Redesigning a nanobody against 3-isopropylmalate dehydratase

The target is the small subunit of 3-isopropylmalate dehydratase from Eubacteriales: MIIKTQLKGKVHKFGDDITADYIFAGKHRAKAENVLDLKDYVFNEIRPGFAKTVTQGDILVAGENFGLGSSREHATTLIKALGIEAILAKSFARIFYRNCINIGLPVIECETDLINESDIIIVDLKKGTVNDLSTNQSMNFRPVPESLWQILECGGLVNYLKKIGEEG

The starting nanobody, numbered sequentially along its chain like the target, is: QVQLQESGGGLVQAGGSLRLSCAASGSLDNIQVMGWYRQAPGKEREFVAAIDSDGEPLYADSVKGRFTISRDNAKNTVYLQMNSLKPEDTAVYYCAVLKQGDKVKFYWGQGTQVTVSS

Modelled complex:
């Protein structure tokens, strides 16, 4: 399985304490039979029209406690379906972090105060670096632990479980 | 830190059924997946079935429709109902548990022999 280790995209910046309901409000769940058809409602409660502003490869950046609240798989799946290729935050709710890893969406804990809305950044997952091309700033982050990285490299948990069997 | 106790293996004729059980004990926080793998003599260990904490199952193609995985979260026990058994199902069946806390750790049982005679 091939996964991108260097990501380049436009930043969509949010604040602290972004809840799962802010990412995807439960009232929209019944509006389509195919969950992926609900991607237009991502962040619709706090940033109407957000889905239309996303280009494939874009990156979410946030503050503390991203993904608080219910453990809805739809939020993480829908973020990925929009074309978001990574999320950077100062910290994540643990269930949200795990759900991202399990669907092959990189999540990076790092300092985010210096990264601004609409900046163009390059994230190097192997080196553990973020380069902000808009501000000429660079920062390091602690790489994802090897055991979690193995799941990301497979593109998610389903592929990982099947690979572990083949290795035994 | 997780101990796994398998039971239910044995000898059965083709077309028969067996039910495997695996009880987990020890440090049980953050168990995300419980499942089964199998290894026949001279072959690599292969995935059979898994079930997540929400009860969503995943099956290998070779067993889909014949095997059913289920989980009792109160007892921390996973079950594998194996129907319509074939000689190619003969293997040692290993219970496995995936904990997904601050790091990911995979725990294995000691295995139980399933032998399907033609």
């Amino acid at each position: 399985m091939i996964i991108k280790t260097q990501l380049k995209g436009k930043v969509h910046k949010f604040g602290d304490d972004i809840t799962a309901d802010y990412i995807f409000a439960g009232k929209h769940r019944a509006k389509a039979e195919n969950v992926l058809d609900l991607k237009d409602y991502v962040f619709n409660e706090i940033r109407p029209g957000f889905a239309k502003t996303v280009t494939q490869g874009d990156i979410l950046v946030a503050g503390e406690n991203f993904g608080l609240g219910s453990s809805r798989e739809h939020a993480t799946t829908l973020i990925k379906a929009l074309g978001i290729e990574a999320i950077l935050a100062k910290s994540f709710a643990r269930i949200f972090y795990r759900n991202c890893i399990n669907i092959g969406l990189p999540v990076i804990e790092c300092e985010t105060d210096l990264i601004n809305e609409s900046d163009i950044i390059i994230v190097d997952l192997k080196k553990g670096t973020v380069n902000d091309l808009s501000t000429n700033q660079s920062m390091n982050f602690r790489p994802v632990p090897e055991s979690l990285w193995q799941i990301l490299e497979c593109g998610g948990l389903v592929n990982y479980l099947k690979k572990i069997g083949e290795e035994g | 830190q997780v101990q796994l106790q398998e039971s239910g293996g044995g000898l059965v004729q083709a077309g028969g059924s067996l039910r495997l059980s695996c009880a987990a004990s020890g440090s049980l926080d953050n168990i995300q997946v419980m499942g089964w793998y199998r290894q026949a003599p001279g072959k690599e260990r292969e995935f059979v079935a898994a079930i997540d904490s929400d009860g969503e199952p995943l099956y290998a193609d070779s067993v889909k429709g014949r095997f059913t995985i289920s989980r009792d979260n109160a007892k921390n026990t996973v079950y594998l109902q194996m129907n319509s058994l074939k000689p190619e199902d003969t293997a040692v069946y290993y219970c496995a548990v995936l904990k997904q806390g601050d790091k990911v750790k995979f725990y294995w049982g000691q295995g139980t022999q399933v032998t399907v005679s033609s």

All structures and binding changes here are computed predictions, not experimental observations.

Trial 1 makes two changes, N30Y in CDR1 and L58I in CDR2, and the result ranks better. Neither residue at position 30 holds a steady contact with the target, and Ile58 rests on the target's Val158 just as leucine did. The contacts don't explain the gain, but both changes enter the working design.

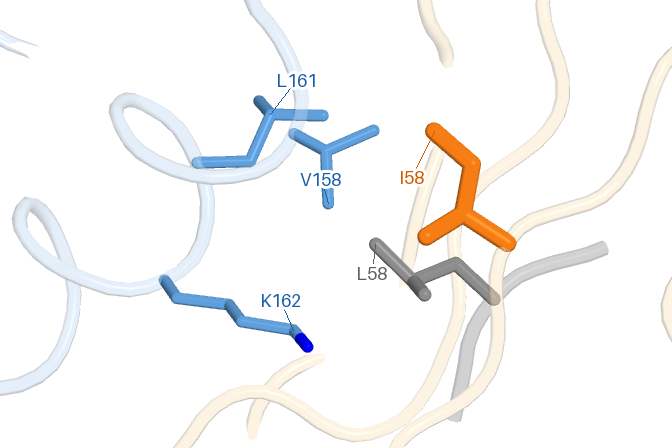
L58I beside the target's Val158, Leu161 and Lys162, with the old side chain in gray, the new one in orange and target residues in blue. Throughout, dashed lines are the polar contacts of just the one model drawn; the discussion ignores those that don't recur across predictions.

Trial 2 combines S53P in CDR2 with D102Y, K103E and F106W in CDR3, and ranks better. Trp106 keeps phenylalanine's contacts with the target's Leu161 and Ile164 while adding packing and a hydrogen bond to Tyr160, plausibly thanks to its larger ring and NH group. The binder's Tyr102 and Glu103 settle against the target's Pro145, and Tyr30 now reaches the target's Arg94. Pro53 has no steady partner. The credit can't be divided, and all four changes carry forward.

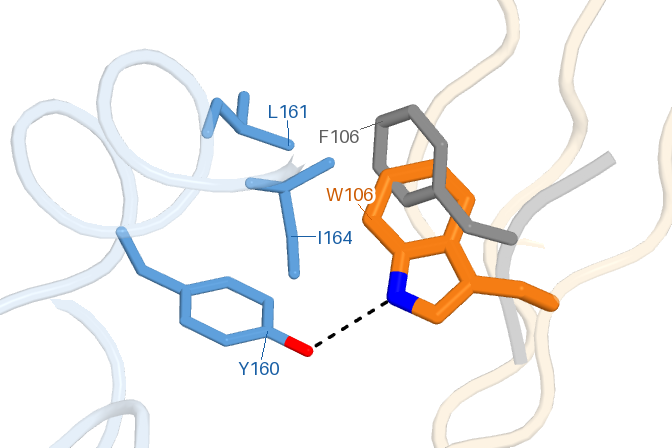
F106W with the target's Tyr160, Leu161 and Ile164.

With Y30H, I58M, L98Y and V104I, trial 3 ranks far worse. No reliable complex is predicted, so there are no new contacts to read. The binder's Val104 had sat against the target's Ser147 and Leu148, and its Leu98 near the target's Leu157 and Tyr160. Larger side chains might crowd these CDR3 sites, but that is a guess, and the set is dropped.

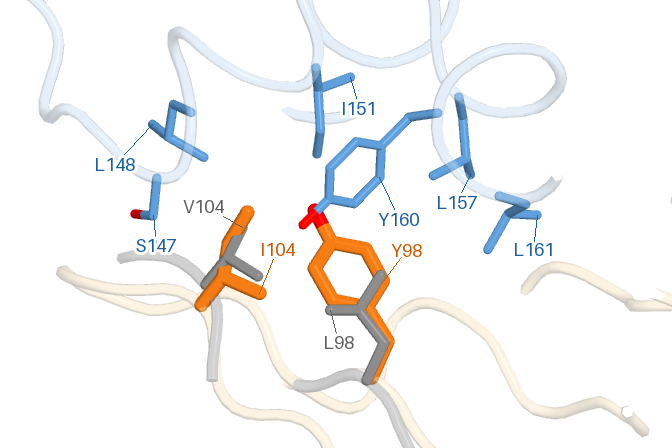
V104I and L98Y near the target's Ser147, Leu148, Leu157 and Tyr160.

Trial 4 tries Q100N alone in CDR3, and it ranks worse. Gln100 lay against the target's Leu148, which asparagine, one carbon shorter, only grazes. The binder's Tyr102 also loses its hold on the target's Pro145. A short polar side chain seems to support this loop poorly, so glutamine stays.

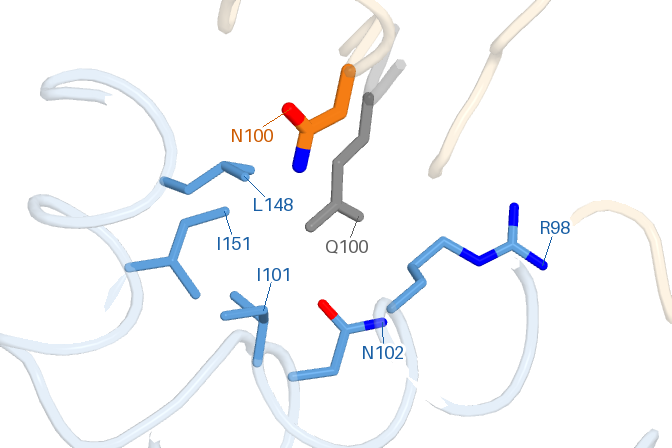
Q100N among the target's Ile101, Asn102 and Leu148.

The pairing of D54L in CDR2 with W106R ranks worse in trial 5. Asp54 had no steady contact, and leucine merely brushes the target's Arg72. Arg106 still meets the target's Ile164 but gives up tryptophan's packing on Tyr160 and Leu161, along with the hydrogen bond. Putting a flexible, charged side chain on this largely hydrophobic patch is the likelier cause, though it is not isolated. Neither change is kept.

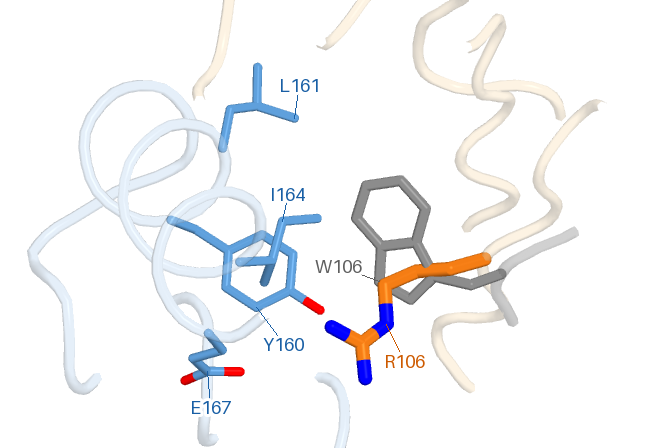
W106R with the target's Tyr160, Leu161 and Ile164.

Trial 6 takes Y30H by itself and ranks about the same. Histidine, another polar ring, packs against the target's Arg94 and hydrogen bonds to it as tyrosine did. Tyr30 remains, and the collapse in trial 3 now looks more likely to involve the other changes made there.

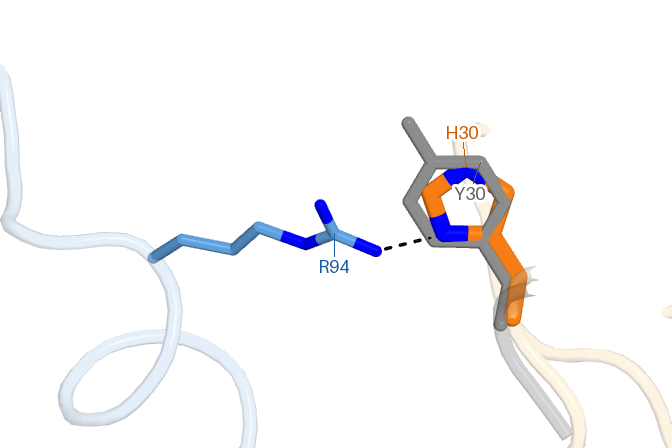
Y30H next to the target's Arg94.

In trial 7, Y59R in CDR2 and Y102L leave the ranking about level. Tyr59 hardly reached the target's Lys162, and arginine finds no lasting partner. Leu102 only skims the target's Pro145, where tyrosine packed, and the binder's Gln32 stops packing on the target's Arg98. These losses carry no evident net cost, and the working design is unchanged.

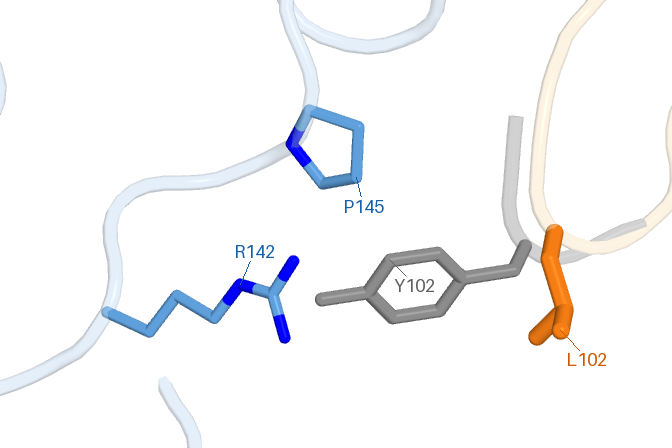
Y102L beside the target's Arg142 and Pro145.

Trial 8 brings in D54E, I58F, Y102I and V104L, and ranks worse. Glu54 gains a salt bridge to the target's Arg98, and Phe58 covers its Leu157 as well as Val158. However, Ile102 leaves the target's Pro145, and Leu104 loses valine's backbone hydrogen bond to the target's Ser147, shifting from Leu148 toward Gln150 and Tyr160. CDR1 also loses packing on the target's Arg94, Arg98 and Leu157. The disruption to these loops appears to outweigh the gains, and the set is discarded.

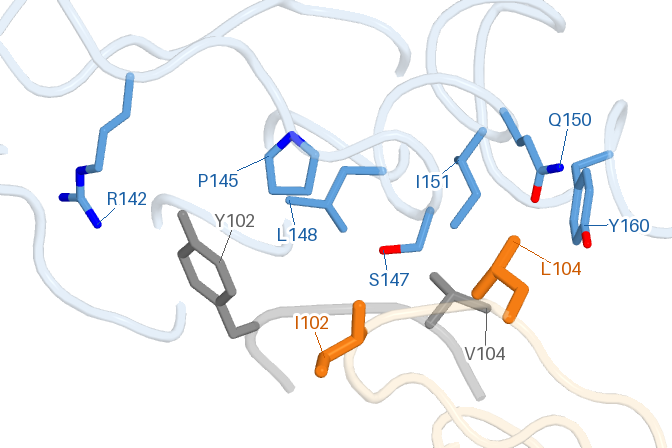
V104L and Y102I with the target's Pro145, Ser147, Leu148, Gln150 and Tyr160.

I58Q and Y102W together rank about the same in trial 9. Gln58 still lies on the target's Val158, suggesting that this contact does not demand a strictly hydrophobic residue. Trp102 trades the target's Pro145 for Tyr97, perhaps an even exchange of one ring partner for another. Neither change is adopted.

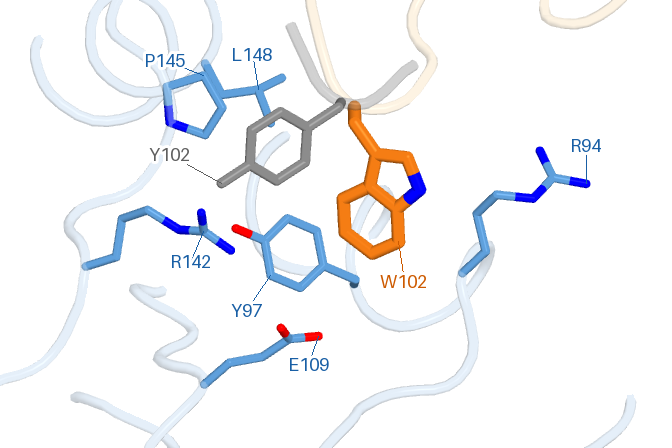
Y102W near the target's Tyr97 and Pro145.

Trial 10 makes the single change Q100L, which ranks better. Where glutamine touched the target's Leu148, leucine packs on its Ile101. Elsewhere, the binder's Gln32 gains a hydrogen bond to the backbone of the target's Arg98, Pro53 packs on that arginine, and the binder's Leu98 meets the target's Tyr160. Taken with the asparagine result, this suggests that position 100 benefits from nonpolar bulk. Leu100 joins the working design.

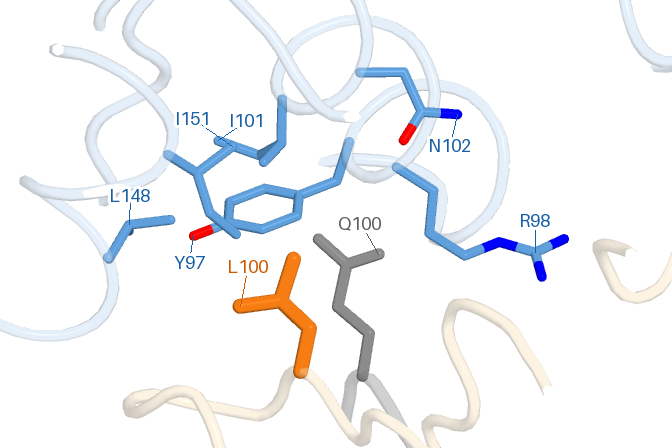
Q100L among the target's Arg98, Ile101 and Leu148.

Trial 11, with Y30L, Q32W, P53K and E103D, ranks about even. Trp32 in CDR1 spreads across the target's Arg98, Ile101, Asn102, Ile151 and Leu157, keeping the hydrogen bond to Asn102 but losing the one to the Arg98 backbone. Leu30 slips almost clear of the target's Arg94, while Lys53 and Asp103 keep their predecessors' partners. Gains and losses may cancel, and nothing is carried forward.

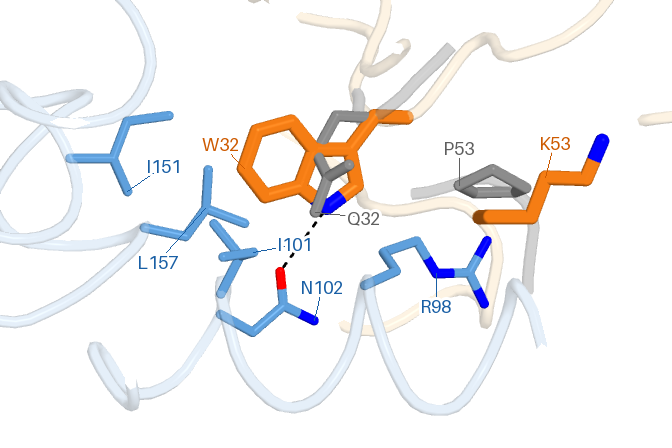
Q32W and P53K with the target's Arg98, Ile101, Asn102, Ile151 and Leu157.

The CDR1 pair D29G and Y30F ranks worse in trial 12. Position 29 has no steady contact either way. Phe30, lacking tyrosine's hydroxyl, moves from the target's Arg94 to Arg98, and the binder's Gln32 loses its hydrogen bond to the Arg98 backbone. The missing hydroxyl or glycine's flexibility could be unsettling the loop, and both changes are set aside.

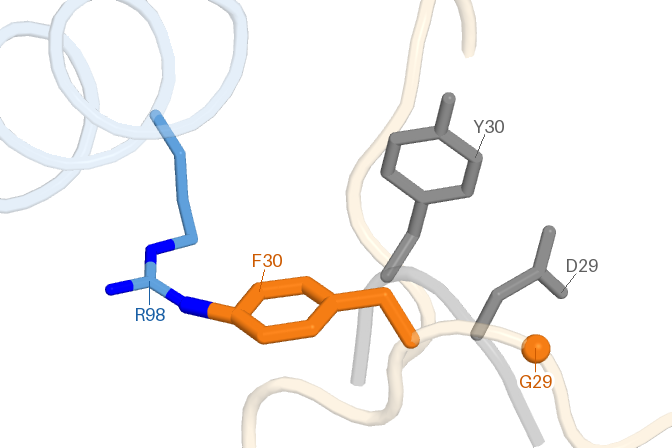
Y30F and D29G near the target's Arg98, with the old binder laid onto the new pose.

Trial 13 pairs Y102W with E103N and ranks worse. In the working design, Tyr102 now lies along the target's Arg142, Pro143 and Pro145 and hydrogen bonds to the Pro143 backbone. Tryptophan packs on the target's Tyr97, Arg142 and Pro145 but lacks that bond, and Asn103 has little of glutamate's contact with Pro145. The binder's Gln32 and Pro53 also loosen their grip on the target's Arg98. Either change could be responsible, and neither stays.

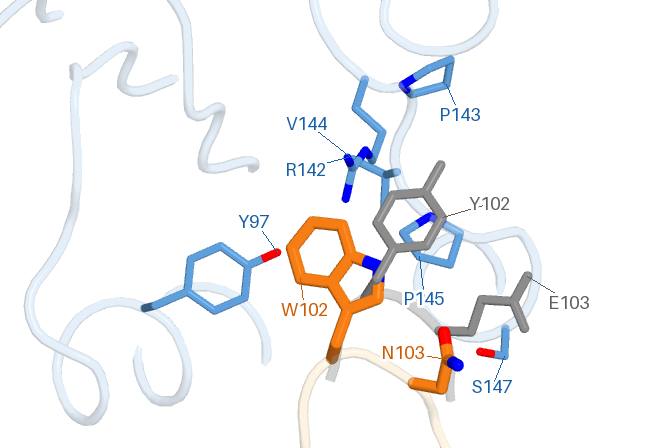
Y102W and E103N with the target's Tyr97, Arg142, Pro143 and Pro145.

D29E, Y30A, I58W and Y102W make up trial 14, which ranks worse. This time Trp102 keeps the backbone hydrogen bond to the target's Pro143 and packs broadly around it. Trp58 stays on the target's Val158, and Glu29 has no steady partner. But Ala30 is too short to reach the target's Arg94, and the same contacts with Arg98 disappear again. Weaker engagement of these arginines may explain the result, and the working design stands.

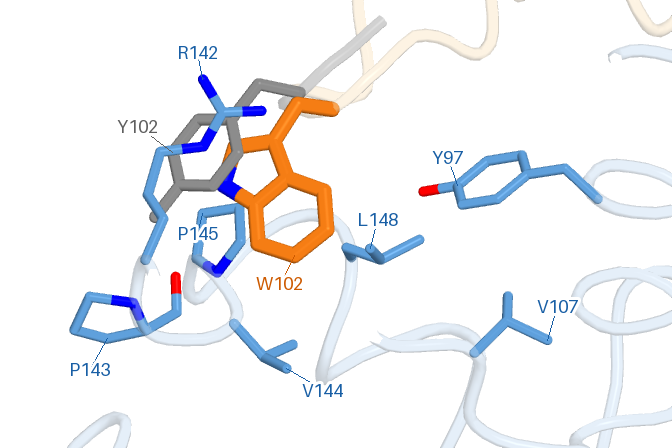
Y102W along the target's Arg142, Pro143, Val144, Pro145 and Leu148.

In trial 15, the design with Y30D and Y102Q ranks worse. Asp30 replaces tyrosine's packing on the target's Arg94 with a salt bridge. Gln102, though, loses the ring's packing and its hydrogen bond to the target's Pro143, and neighboring Glu103 comes off the target's Pro145. The binder's hold on the target's Arg98 slackens too. Losing the ring is a plausible cause, and the pair is not kept.

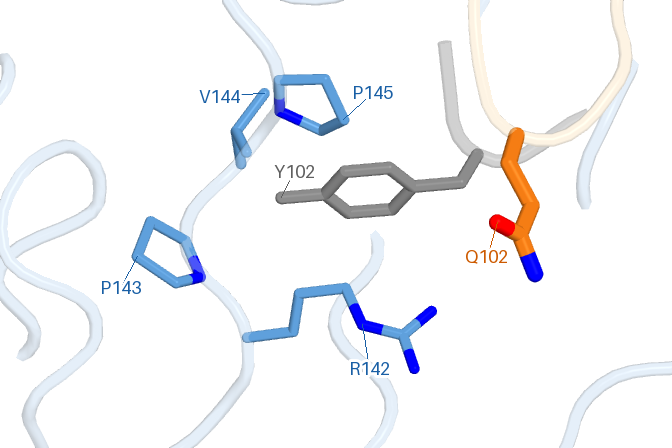
Y102Q beside the target's Arg142, Pro143 and Pro145.

Trial 16 combines Y30D with P53Y and ranks better. Asp30 again pairs its negative charge with the target's Arg94. Tyr53 packs on the target's Arg98, as proline did, and adds hydrogen bonds to the side chain and backbone of Asn99. The binder's Ile31 backbone and Gln32 gain hydrogen bonds to that same arginine. Since Y30D also appeared in trial 15, its salt bridge is no guarantee of a gain, and the accompanying change seems to matter. Both changes enter the working design.

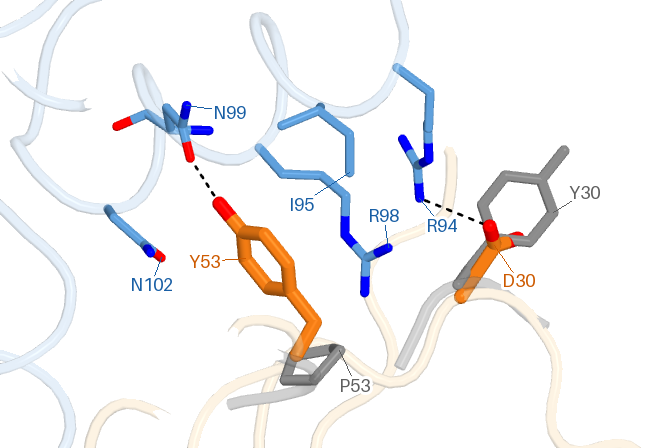
P53Y and Y30D with the target's Arg94, Arg98 and Asn99.

Trial 17 introduces V33F in CDR1 and L98I, and ranks worse. Phe33 extends valine's contact with the target's Leu157 to Asn102 and Leu161. Ile98 moves from the target's Tyr160 to Leu161, and the binder's Trp106 loses its hydrogen bond to Tyr160. The added bulk or altered branching may disturb the fit around that tyrosine, so both changes are dropped.

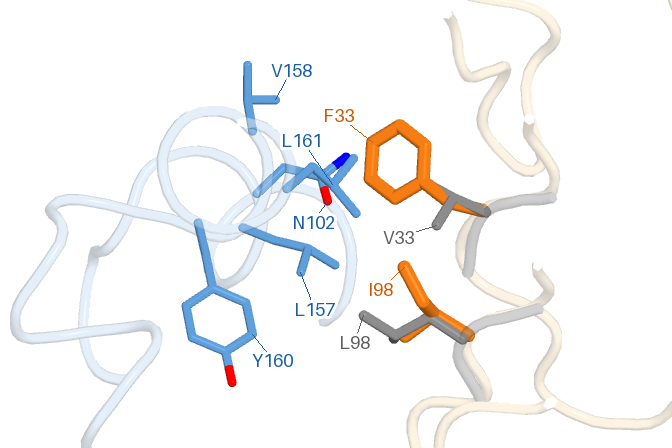
V33F and L98I with the target's Asn102, Leu157, Tyr160 and Leu161.

The best design overall comes from trial 16 and ranks far better than the start, with a confidently predicted interface. It carries N30D, S53Y, L58I, Q100L, D102Y, K103E and F106W, giving this sequence: QVQLQESGGGLVQAGGSLRLSCAASGSLDDIQVMGWYRQAPGKEREFVAAIDYDGEPIYADSVKGRFTISRDNAKNTVYLQMNSLKPEDTAVYYCAVLKLGYEVKWYWGQGTQVTVSS

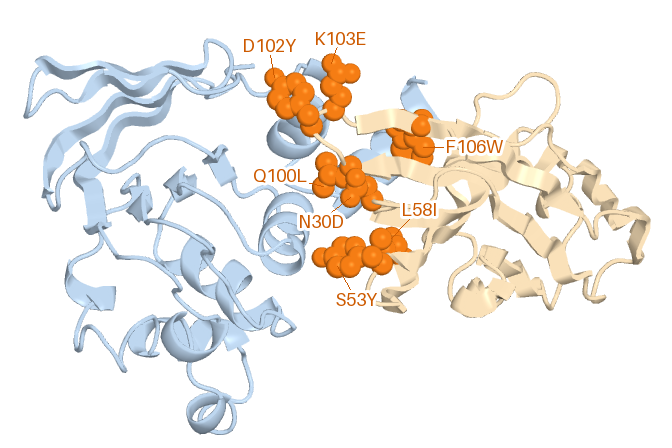
The final complex, with the target in pale blue, the binder in pale orange and side chains that differ from the start as orange spheres.

Along the target's helical stretch from Arg94 to Asn102, the predictions favor polar partners beside a hydrophobic anchor. The binder's Asp30, Gln32 and Tyr53 supply charge and hydrogen bonds, while Leu100, the one improvement shown in isolation, packs on the target's Tyr97 and Ile101. On the target's loop around Pro145, they lean toward Tyr102 and Glu103, although leucine and tryptophan at 102 are tolerated in some combinations.

For the target's surface from Ser147 to Ile164, the predictions favor a compact Val104, with Leu98 and Trp106 against the target's Tyr160 and modest hydrophobic residues at 33 and 58. The framework's Tyr37, Arg45 and Phe47 hold the adjoining end of the target and were never varied. They argue against asparagine at 100 and, less firmly because these came in groups, against arginine at 106, glutamine at 102 and larger side chains at 33 and 104. Extra contact area or a new salt bridge is not predicted to help reliably when it comes at the expense of existing hydrogen bonds and packing.